Side-chain replacements in a minibinder for ZnuC

The target is the zinc import ATP-binding protein ZnuC from Bacteroidales.

Target sequence: MKAEGLLLQAGSVSAGYEARRVLCEVSFAVSADDFIILRGPNGGGKTTLLRLMAGLLAVGEGCMERQSRLRIGYLPQQRHIDRRFPITVGEVVRSGLMAAKPWWRHTSRTLTEQADNAMRQLDIAHLSKRPISDLSGGQWQRTLLARALASQPHLLLLDEPDTHLDAATKALLYDILAREATRRAVVVVSHDEELPRRVSSHQLWRVEGGRIHVQ

Starting binder: MSKEEIEAAKELFEKAAKKLGEDWEKLLPDEKEREILYETALEFEPDPEDMYRRAIAYVKRKAEEQR

Folding the sequences together gives this model.
């Protein structure tokens, strides 16, 4: 069920790593219908902002409020992973439910059904038992997106999801994101000019020097 | 950052290797390759015991194939 209203609100938040402040007194709000594209130079704070929104980075100064029981799907900046690792597509998608799972129990059958639904929505259910080493780059990207969507999030956070994709695969990704924008809030780091053309009701936020400038 | 997560993954690999009668750092001596495998494990947040056992079997097979 789609959330309504204000999902996140930050008031003059500063945050960073060790002794280094990366975000400097940022104030923002994310509402349930928002599609936000983050732009700006590398090192300007985009990834740090997504981690703050995801609850993976503590607030240093200021305050941040979240809607009660907010479900967040997160596709982080791609790690250097060994794709020969013996794991299947279905297992990767299901792992998104384990990461977001609260402290109470869920049945493994329920987790499998949610993962299957996400894979069907992204047209990769037929690949469920395939090792990830067999996937094209586009199939791998849909696998990661299915993992982020498996919990049926209210807010989808994507950190450069279109990196290393060819033009045809990017177009398919952007069609998926346009569809997801009708179902949930989306915040995405992307520099591609086609994405804002595909999602007409979007916002552009420039993140630079640890500050946010809404355009 | 991920320093604490990397150390946790390392401990799980060491524990899983020990259960299989192996010394983790001897199985995969290259520190950069170990770091990539830790990142891979953190990416998937797996069932710890089964997933790390699979990863160690994979590393052993890979090492045997390269001899």
């Amino acid at each position: 069920m789609k959330a309504e209203g204000l999902l996140l609100q930050a008031g003059s938040v500063s945050a960073g790593y060790e002794a280094r402040r990366v975000l400097c007194e940022v104030s923002f709000a994310v509402s349930a219908d928002d599609f936000i594209i983050l732009r700006g130079p590398n090192g300007g704070g985009k990834t740090t902002l997504l981690r703050l929104m995801a609850g993976l980075l503590a607030v240093g100064e200021g305050c941040m409020e979240r809607q009660s029981r907010l479900r967040i799907g997160y596709l982080p900046q791609q790690r250097h992973i060994d794709r020969r690792f013996p794991i299947t597509v279905g297992e990767v998608v299901r792992s998104g439910l384990m990461a977001a799972k609260p402290w109470w129990r869920h049945t493994s059958r329920t987790l499998t059904e949610q993962a299957d639904n996400a894979m069907r929505q992204l047209d990769i259910a037929h690949l469920s038992k395939r090792p990830i080493s067999d996937l094209s780059g586009g199939q791998w990207q849909r696998t990661l997106l299915a993992r982020a969507l498996a919990s049926q999030p209210h807010l989808l956070l994507l950190d450069e999801p279109d990196t290393h994709l060819d033009a045809a695969t990017k177009a398919l990704l952007y069609d998926i994101l346009a569809r997801e924008a009708t179902r949930r809030a989306v915040v995405v780091v992307s520099h591609d000019e086609e994405l804002p053309r595909r999602v007409s009701s979007h916002q552009l936020w420039r993140v630079e020097g640890g500050r946010i400038h809404v355009q | 950052m991920s320093k604490e997560e990397i150390e946790a993954a390392k401990e799980l690999f060491e524990k899983a290797a020990k259960k299989l009668g192996e010394d983790w750092e001897k199985l995969l001596p290259d520190e950069k390759e170990r770091e990539i495998l830790y990142e891979t494990a953190l990416e998937f947040e797996p069932d710890p015991e089964d997933m790390y056992r699979r990863a160690i079997a994979y590393v052993k097979r890979k090492a045997e194939e390269q001899r």

Every structure and outcome here is a computed prediction, and none comes from measurement.

The first trial changes the starting binder by Ile36Met, Glu39Asp, Phe44Gln and Glu45Met. On its second helix, Ile36 rests against target Ile81 and Asp82, Glu39 forms a salt bridge with target Arg79, and Phe44 nestles among target Ile87, Val92, Ile132 and Trp140. Glu45, in the following loop, has no lasting contact. Does this make the binder stickier?

No, it is predicted to be less sticky, and it finds no reliable placement on the target. Polar glutamine probably suits that hydrophobic patch poorly, though the other replacements may contribute. The starting binder remains the parent, the design on which the next trial builds.

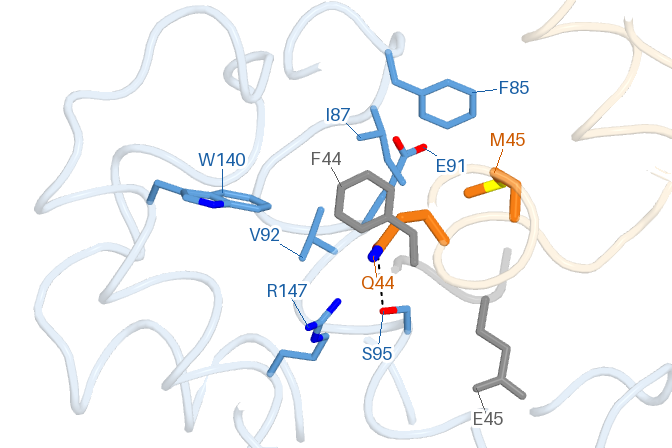
Binder Phe44Gln and Glu45Met near target Phe85, Val92 and Trp140, with old side chains gray, new ones orange and target residues blue. Only one of the repeated predictions is pictured each time, with dashes for its possible hydrogen bonds; a bond that most other predictions lack is treated as absent in the text.

Next come Glu39Asp, Leu42Lys and Phe44Asn. Binder Leu42 only grazes target Arg79, the partner of Glu39, while Phe44 covers the hydrophobic patch. In which direction does binding move?

Downward, by prediction, so the parent stays. The variant's position is uncertain. Asparagine is small and polar beside phenylalanine, and the new lysine might be repelled by target Arg79.

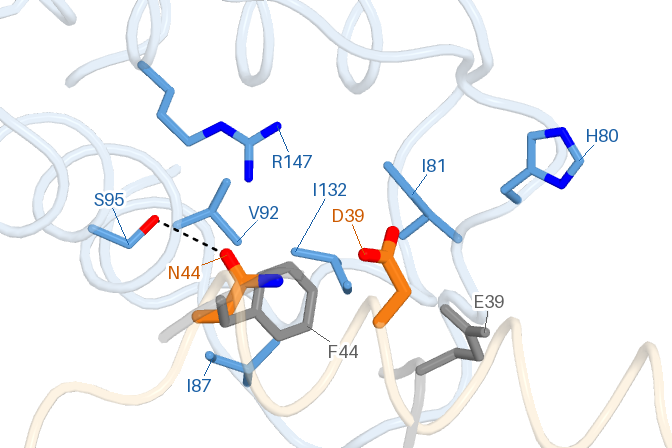
Binder Phe44Asn and Glu39Asp with target Ile81, Ile87 and Val92.

Now take Glu43Met, Phe44Ala and Tyr58Phe. Beside Phe44, binder Glu43 forms salt bridges with target Arg79 and Arg147. Tyr58, on the third helix, hydrogen-bonds to target Asp82 and lies against Arg84 and Pro86. Good idea or bad idea?

Bad idea: predicted binding drops and the set is discarded. No dependable complex emerges. Losing a ring, a charge and a hydroxyl together leaves several plausible causes.

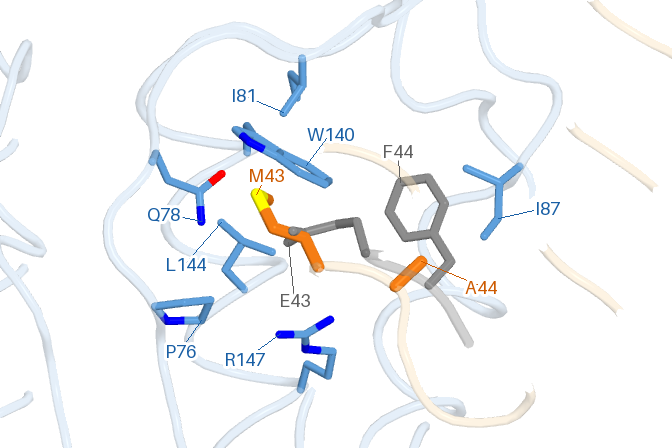
Binder Glu43Met and Phe44Ala with target Ile81, Trp140 and Arg147.

Suppose Glu39Arg, Phe44Ala and Pro48Phe were present. Binder Glu39 pairs with target Arg79, Phe44 reaches target Val92 and Trp140, and Pro48, on the third helix, makes no consistent contact. Would this be a poorer binder?

Yes, it is predicted to be poorer, and the parent stands. With no clear docking arrangement, one can only infer that alanine leaves the patch uncovered or that arginine repels target Arg79.

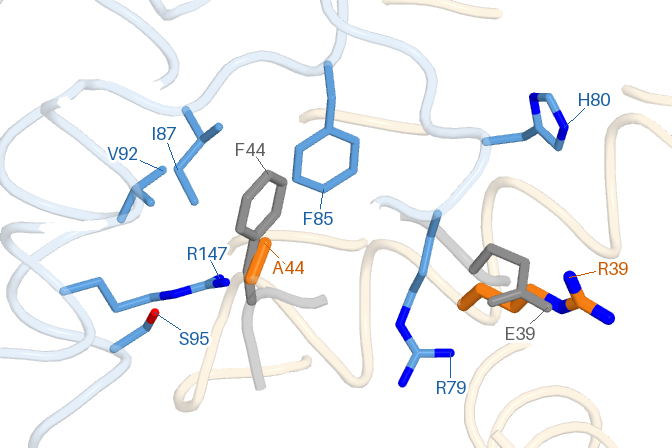
Binder Phe44Ala and Glu39Arg laid onto the parent's pose, near target Arg79, Ile87 and Val92.

Another trial combines Lys26Glu, Glu39Ile and Lys62Arg. Binder Glu39 pairs with target Arg79, while Lys26 in a loop and Lys62 on the third helix have no regular partners. Which binds more strongly, variant or parent?

The variant appears stronger in the prediction and becomes the parent. Ile39 leans on target Arg79, so the old salt bridge seems dispensable. Arg62 forms one with target Asp82, which may explain the gain despite the like charge of target Arg84 nearby. Glu26 stays out of contact.

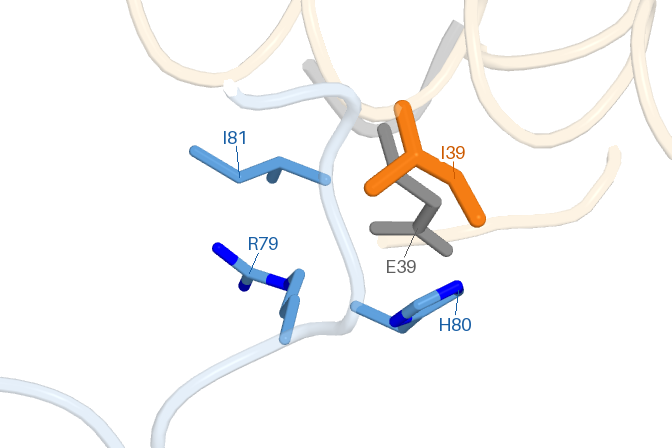
Binder Glu39Ile beside target Arg79, His80 and Ile81.

This parent receives Leu37Gln, Glu43Asp, Phe44Leu and Met51Lys. Binder Leu37 and Met51 both press on target Phe85, Glu43 pairs with the two target arginines, and Phe44 contacts target Ile81, Ile87, Val92 and Trp140. Is the variant stickier?

No, it is predicted to be far less sticky and is set aside. It has no trustworthy placement. Polar and charged side chains probably make poor neighbors for target Phe85, and the contacts at binder positions 43 and 44 may suffer too.

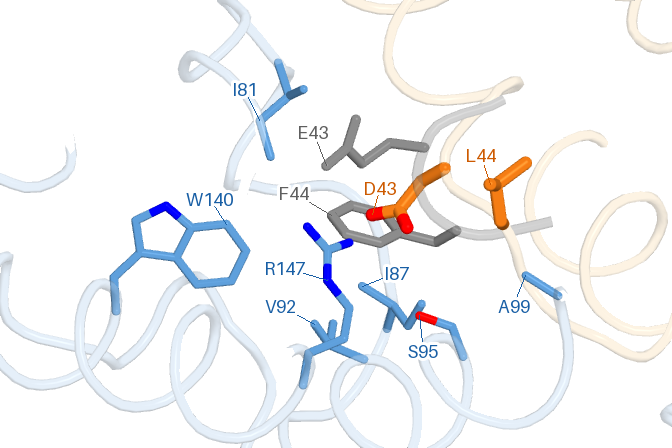
Binder Phe44Leu and Glu43Asp laid onto the parent's pose, with target Val92, Trp140 and Arg147.

Consider Ile36Met, Glu43Asp and Ala55Ile. Binder Ile36 lies along target residues His80 to Asp82, Glu43 bridges target Arg79 and Arg147, and Ala55 on the third helix touches target Phe85. Which way does binding shift?

Sharply downward in the prediction, leaving the parent in place. The complex is poorly defined even with binder Phe44 intact. Isoleucine may crowd target Phe85, or aspartate may hold its charge too close to the helix.

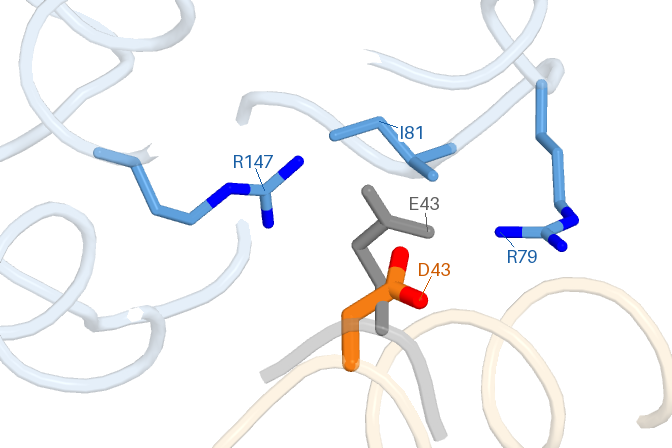
Binder Glu43Asp laid onto the parent's pose, beside target Arg79, Ile81 and Arg147.

How about Met1Gln, Thr40Val and Pro46Ile? Binder Met1 touches target Arg79, and the loop residue Pro46 brushes target Met98. Thr40, on the second helix, sits against target Ile81 and Phe85 and hydrogen-bonds to the backbone of Asp82. Good idea or bad?

Bad idea: predicted binding falls steeply, and the variant, which settles nowhere convincingly, is dropped. Valine matches threonine's shape but lacks its hydroxyl, so the lost hydrogen bond is a suspect. Removing proline could also loosen the loop.

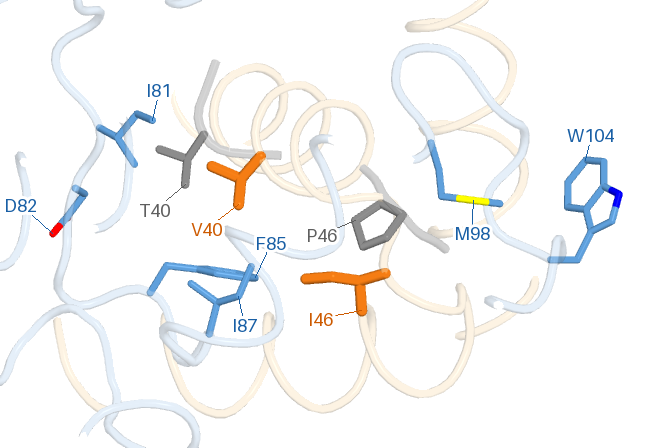
Binder Thr40Val and Pro46Ile with target Asp82, Phe85 and Met98.

Suppose the parent carried Phe44Ala, Pro46Glu and Arg62Leu. Binder Phe44 occupies the hydrophobic patch, Pro46 skims target Met98, and Arg62 pairs with target Asp82. Would it bind more poorly?

Yes, much more poorly by prediction, so the parent is kept. The binding arrangement is unresolved. Losing both the aromatic packing and the salt bridge is a likely explanation.

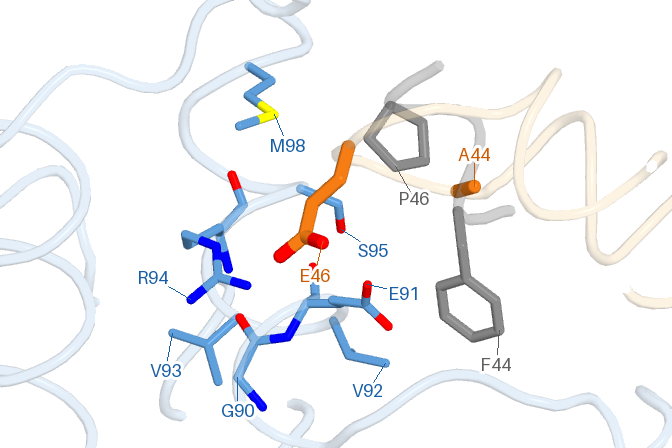
Binder Phe44Ala and Pro46Glu laid onto the parent's pose, near target Val92, Ser95 and Met98.

Compare Ile36Val, Leu37Ile and Phe44Asn with the parent, where binder Ile36 meets target His80 to Asp82, Leu37 meets target Phe85, and Phe44 covers the patch around target Val92. Which binds more strongly?

The parent is predicted to bind far more strongly and is retained. The variant cannot be placed with confidence. The first two replacements are conservative, making polar asparagine the likeliest cause.

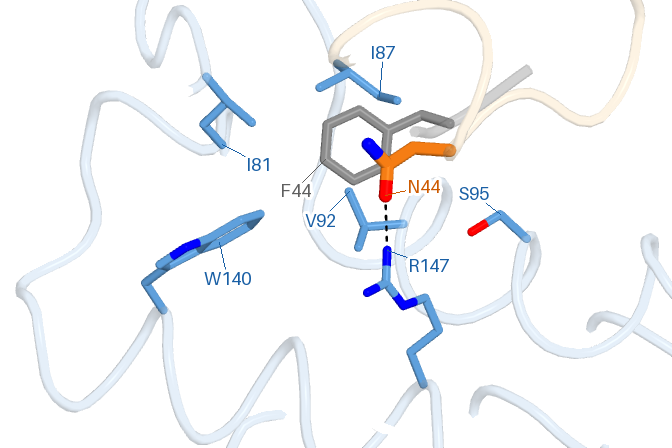
Binder Phe44Asn among target Ile81, Ile87, Val92 and Trp140.

The next set is Ala8Phe, Leu37Ile, Ile39Glu and Glu43Leu. Binder Ala8, on the first helix, has no stable contact. Leu37 touches target Phe85, Ile39 touches target Arg79, and Glu43 pairs with target Arg79 and Arg147. Do these make the binder stickier?

Yes, it is predicted to be much stickier and becomes the parent. The binder shifts on the target. Leu43 nestles against target Pro76 and Arg147, with a backbone hydrogen bond to the latter. Ile37 meets target Asp82 and Phe85, the restored Glu39 grazes target His80, and Phe8 gains no partner.

Binder Ala41 and Phe44 now also reach target Phe85, and the backbone of Met1 hydrogen-bonds to that of target Leu56. In exchange, Met1, Thr40 and Phe44 let go of target Arg79, Ile81 and Ile87, respectively. Nonpolar packing on proline and arginine's hydrocarbon stem may serve better than the exposed salt bridges did, but no replacement can be credited alone.

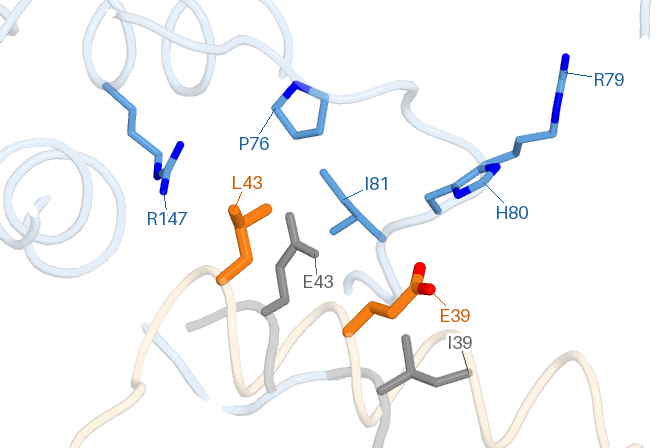
Binder Glu43Leu and Ile39Glu with target Pro76, His80 and Arg147.

Lys3Glu, Ala57Val and Glu65Ala follow. Binder Lys3, on the first helix, lightly touches target Glu18. On the third helix, Ala57 rests on target Pro86 and Glu65 forms a salt bridge with target Arg84. In which direction does binding go?

Upward, by prediction, and this variant becomes the parent. Val57 keeps the contact with target Pro86, and binder Arg54 joins it there, so snugger packing may help. Yet Glu3 lies against the like-charged target Glu18 and Ala65 gives up the salt bridge, so the contacts explain the gain only partly.

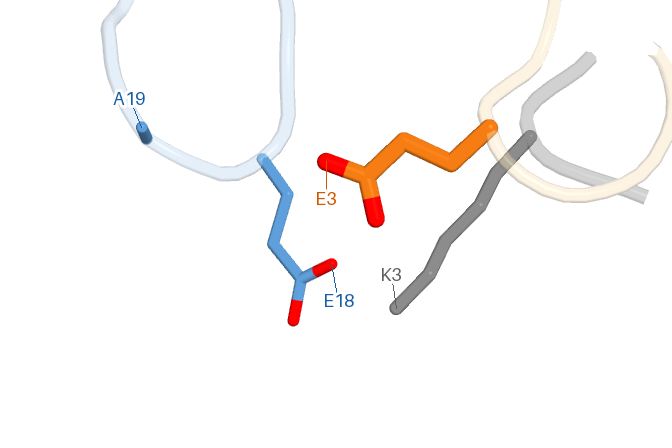
Binder Lys3Glu near target Glu18 and Ala19.

Take Ile36Gln, Phe44Met, Arg61Lys and Arg62Tyr. Binder Ile36 lines target His80 to Asp82, and Phe44 now contacts target Ile81, Phe85, Val92, Trp140 and Arg147. Arg61 brushes target Pro86, while Arg62 sits near target Arg84. Good idea or bad idea?

Bad idea: predicted affinity drops greatly, and the parent stays. Gln36 adds hydrogen bonds to the backbone of target Arg79 and Ile81, and binder Thr40 and Tyr58 gain others. However, Met44 misses target Trp140, and binder Leu43 no longer packs against target Arg147. Lys61 loses contact, and Tyr62 only skims target Arg84. The added hydrogen bonds apparently cannot repay the lost packing.

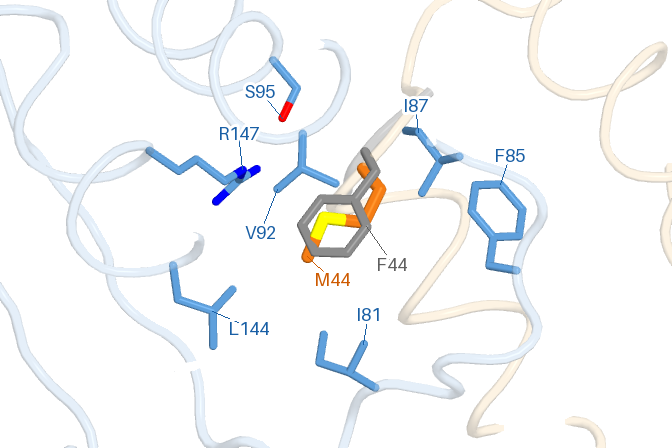
Binder Phe44Met with target Ile81, Phe85, Val92 and Arg147.

Suppose Met1Lys, Ile36Leu, Glu39Lys and Phe44Leu were present. Binder Met1 grazes target Tyr17 and Leu56, and Glu39 now forms a salt bridge with target Arg51. Ile36 lies along target His80 to Asp82, and Phe44 spans the patch. Would this be a poorer binder?

Yes, a far poorer one by prediction, and it is not carried forward. The binder shifts, and neither lysine finds a partner. Leu36 keeps the old contacts, but Leu44 reaches only target Ile87 and Val92. Binder Arg54 and Tyr58 lose packing on target Pro86 and Asp82, respectively. Leucine may be too small to stand in for the ring, and the lost salt bridge may add to the cost.

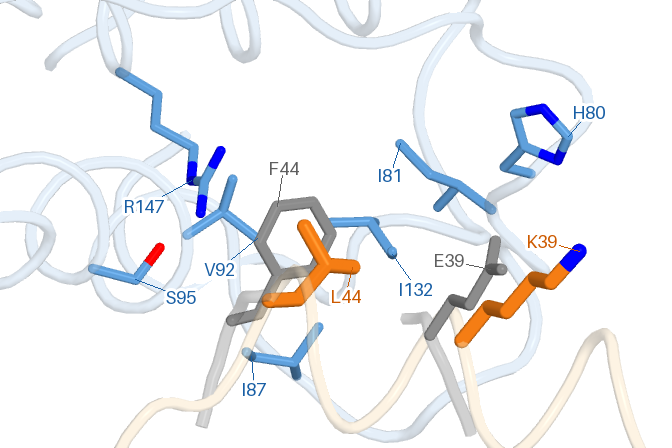
Binder Phe44Leu and Glu39Lys with target His80, Ile87 and Val92.

Rank Ile36Val, Leu43Ile and Phe44Asn against the parent. There, binder Ile36 touches target His80 to Asp82, Leu43 meets target Pro76 and Arg147, and Phe44 reaches target Phe85 and Trp140. Which binds more strongly?

The parent does, by a wide predicted margin. The variant has no credible placement. Asparagine again probably fails to cover the patch, which obscures the effects of the milder replacements.

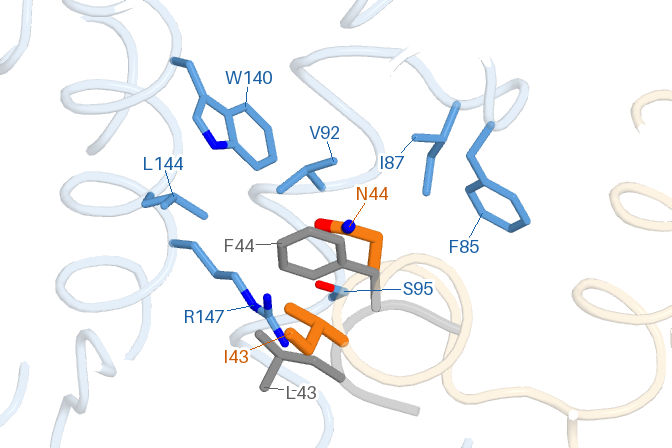
Binder Phe44Asn and Leu43Ile with target Phe85, Trp140 and Arg147.

The best design overall carries Lys3Glu, Ala8Phe, Lys26Glu, Leu37Ile, Glu43Leu, Ala57Val, Lys62Arg and Glu65Ala. Its interface is modelled with confidence, and it is predicted to bind far better than the starting binder.

Final binder: MSEEEIEFAKELFEKAAKKLGEDWEELLPDEKEREIIYETALLFEPDPEDMYRRAIVYVKRRAEAQR

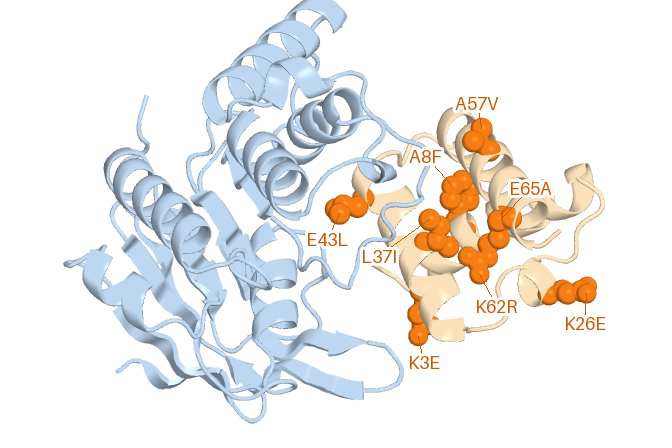
The whole final complex, with the target pale blue, the binder pale orange and side chains that differ from the start as orange spheres.

The predictions favor a binder whose second helix covers the hydrophobic surface around target Ile81, Phe85, Val92 and Trp140. Position 44 seems to need a large aromatic ring: every variant lacking Phe44 fared worse, although each carried other replacements too. Nonpolar Ile36, Ile37 and Ala41 extend this packing, and Leu43 suits target Pro76 and Arg147. On the third helix, Val57 and Tyr58 cover target Pro86.

The favored polar contacts are Thr40 to the backbone of target Asp82, Tyr58 to Asp82, Arg54 to target Glu91 and the backbone of Pro86, and Glu39 to target Arg51. The predictions argue against small, polar or aliphatic substitutes for Phe44. More tentatively, they disfavor positive charge at binder position 39, aspartate at 43, loss of the Thr40 hydroxyl, and polar replacements facing target Phe85.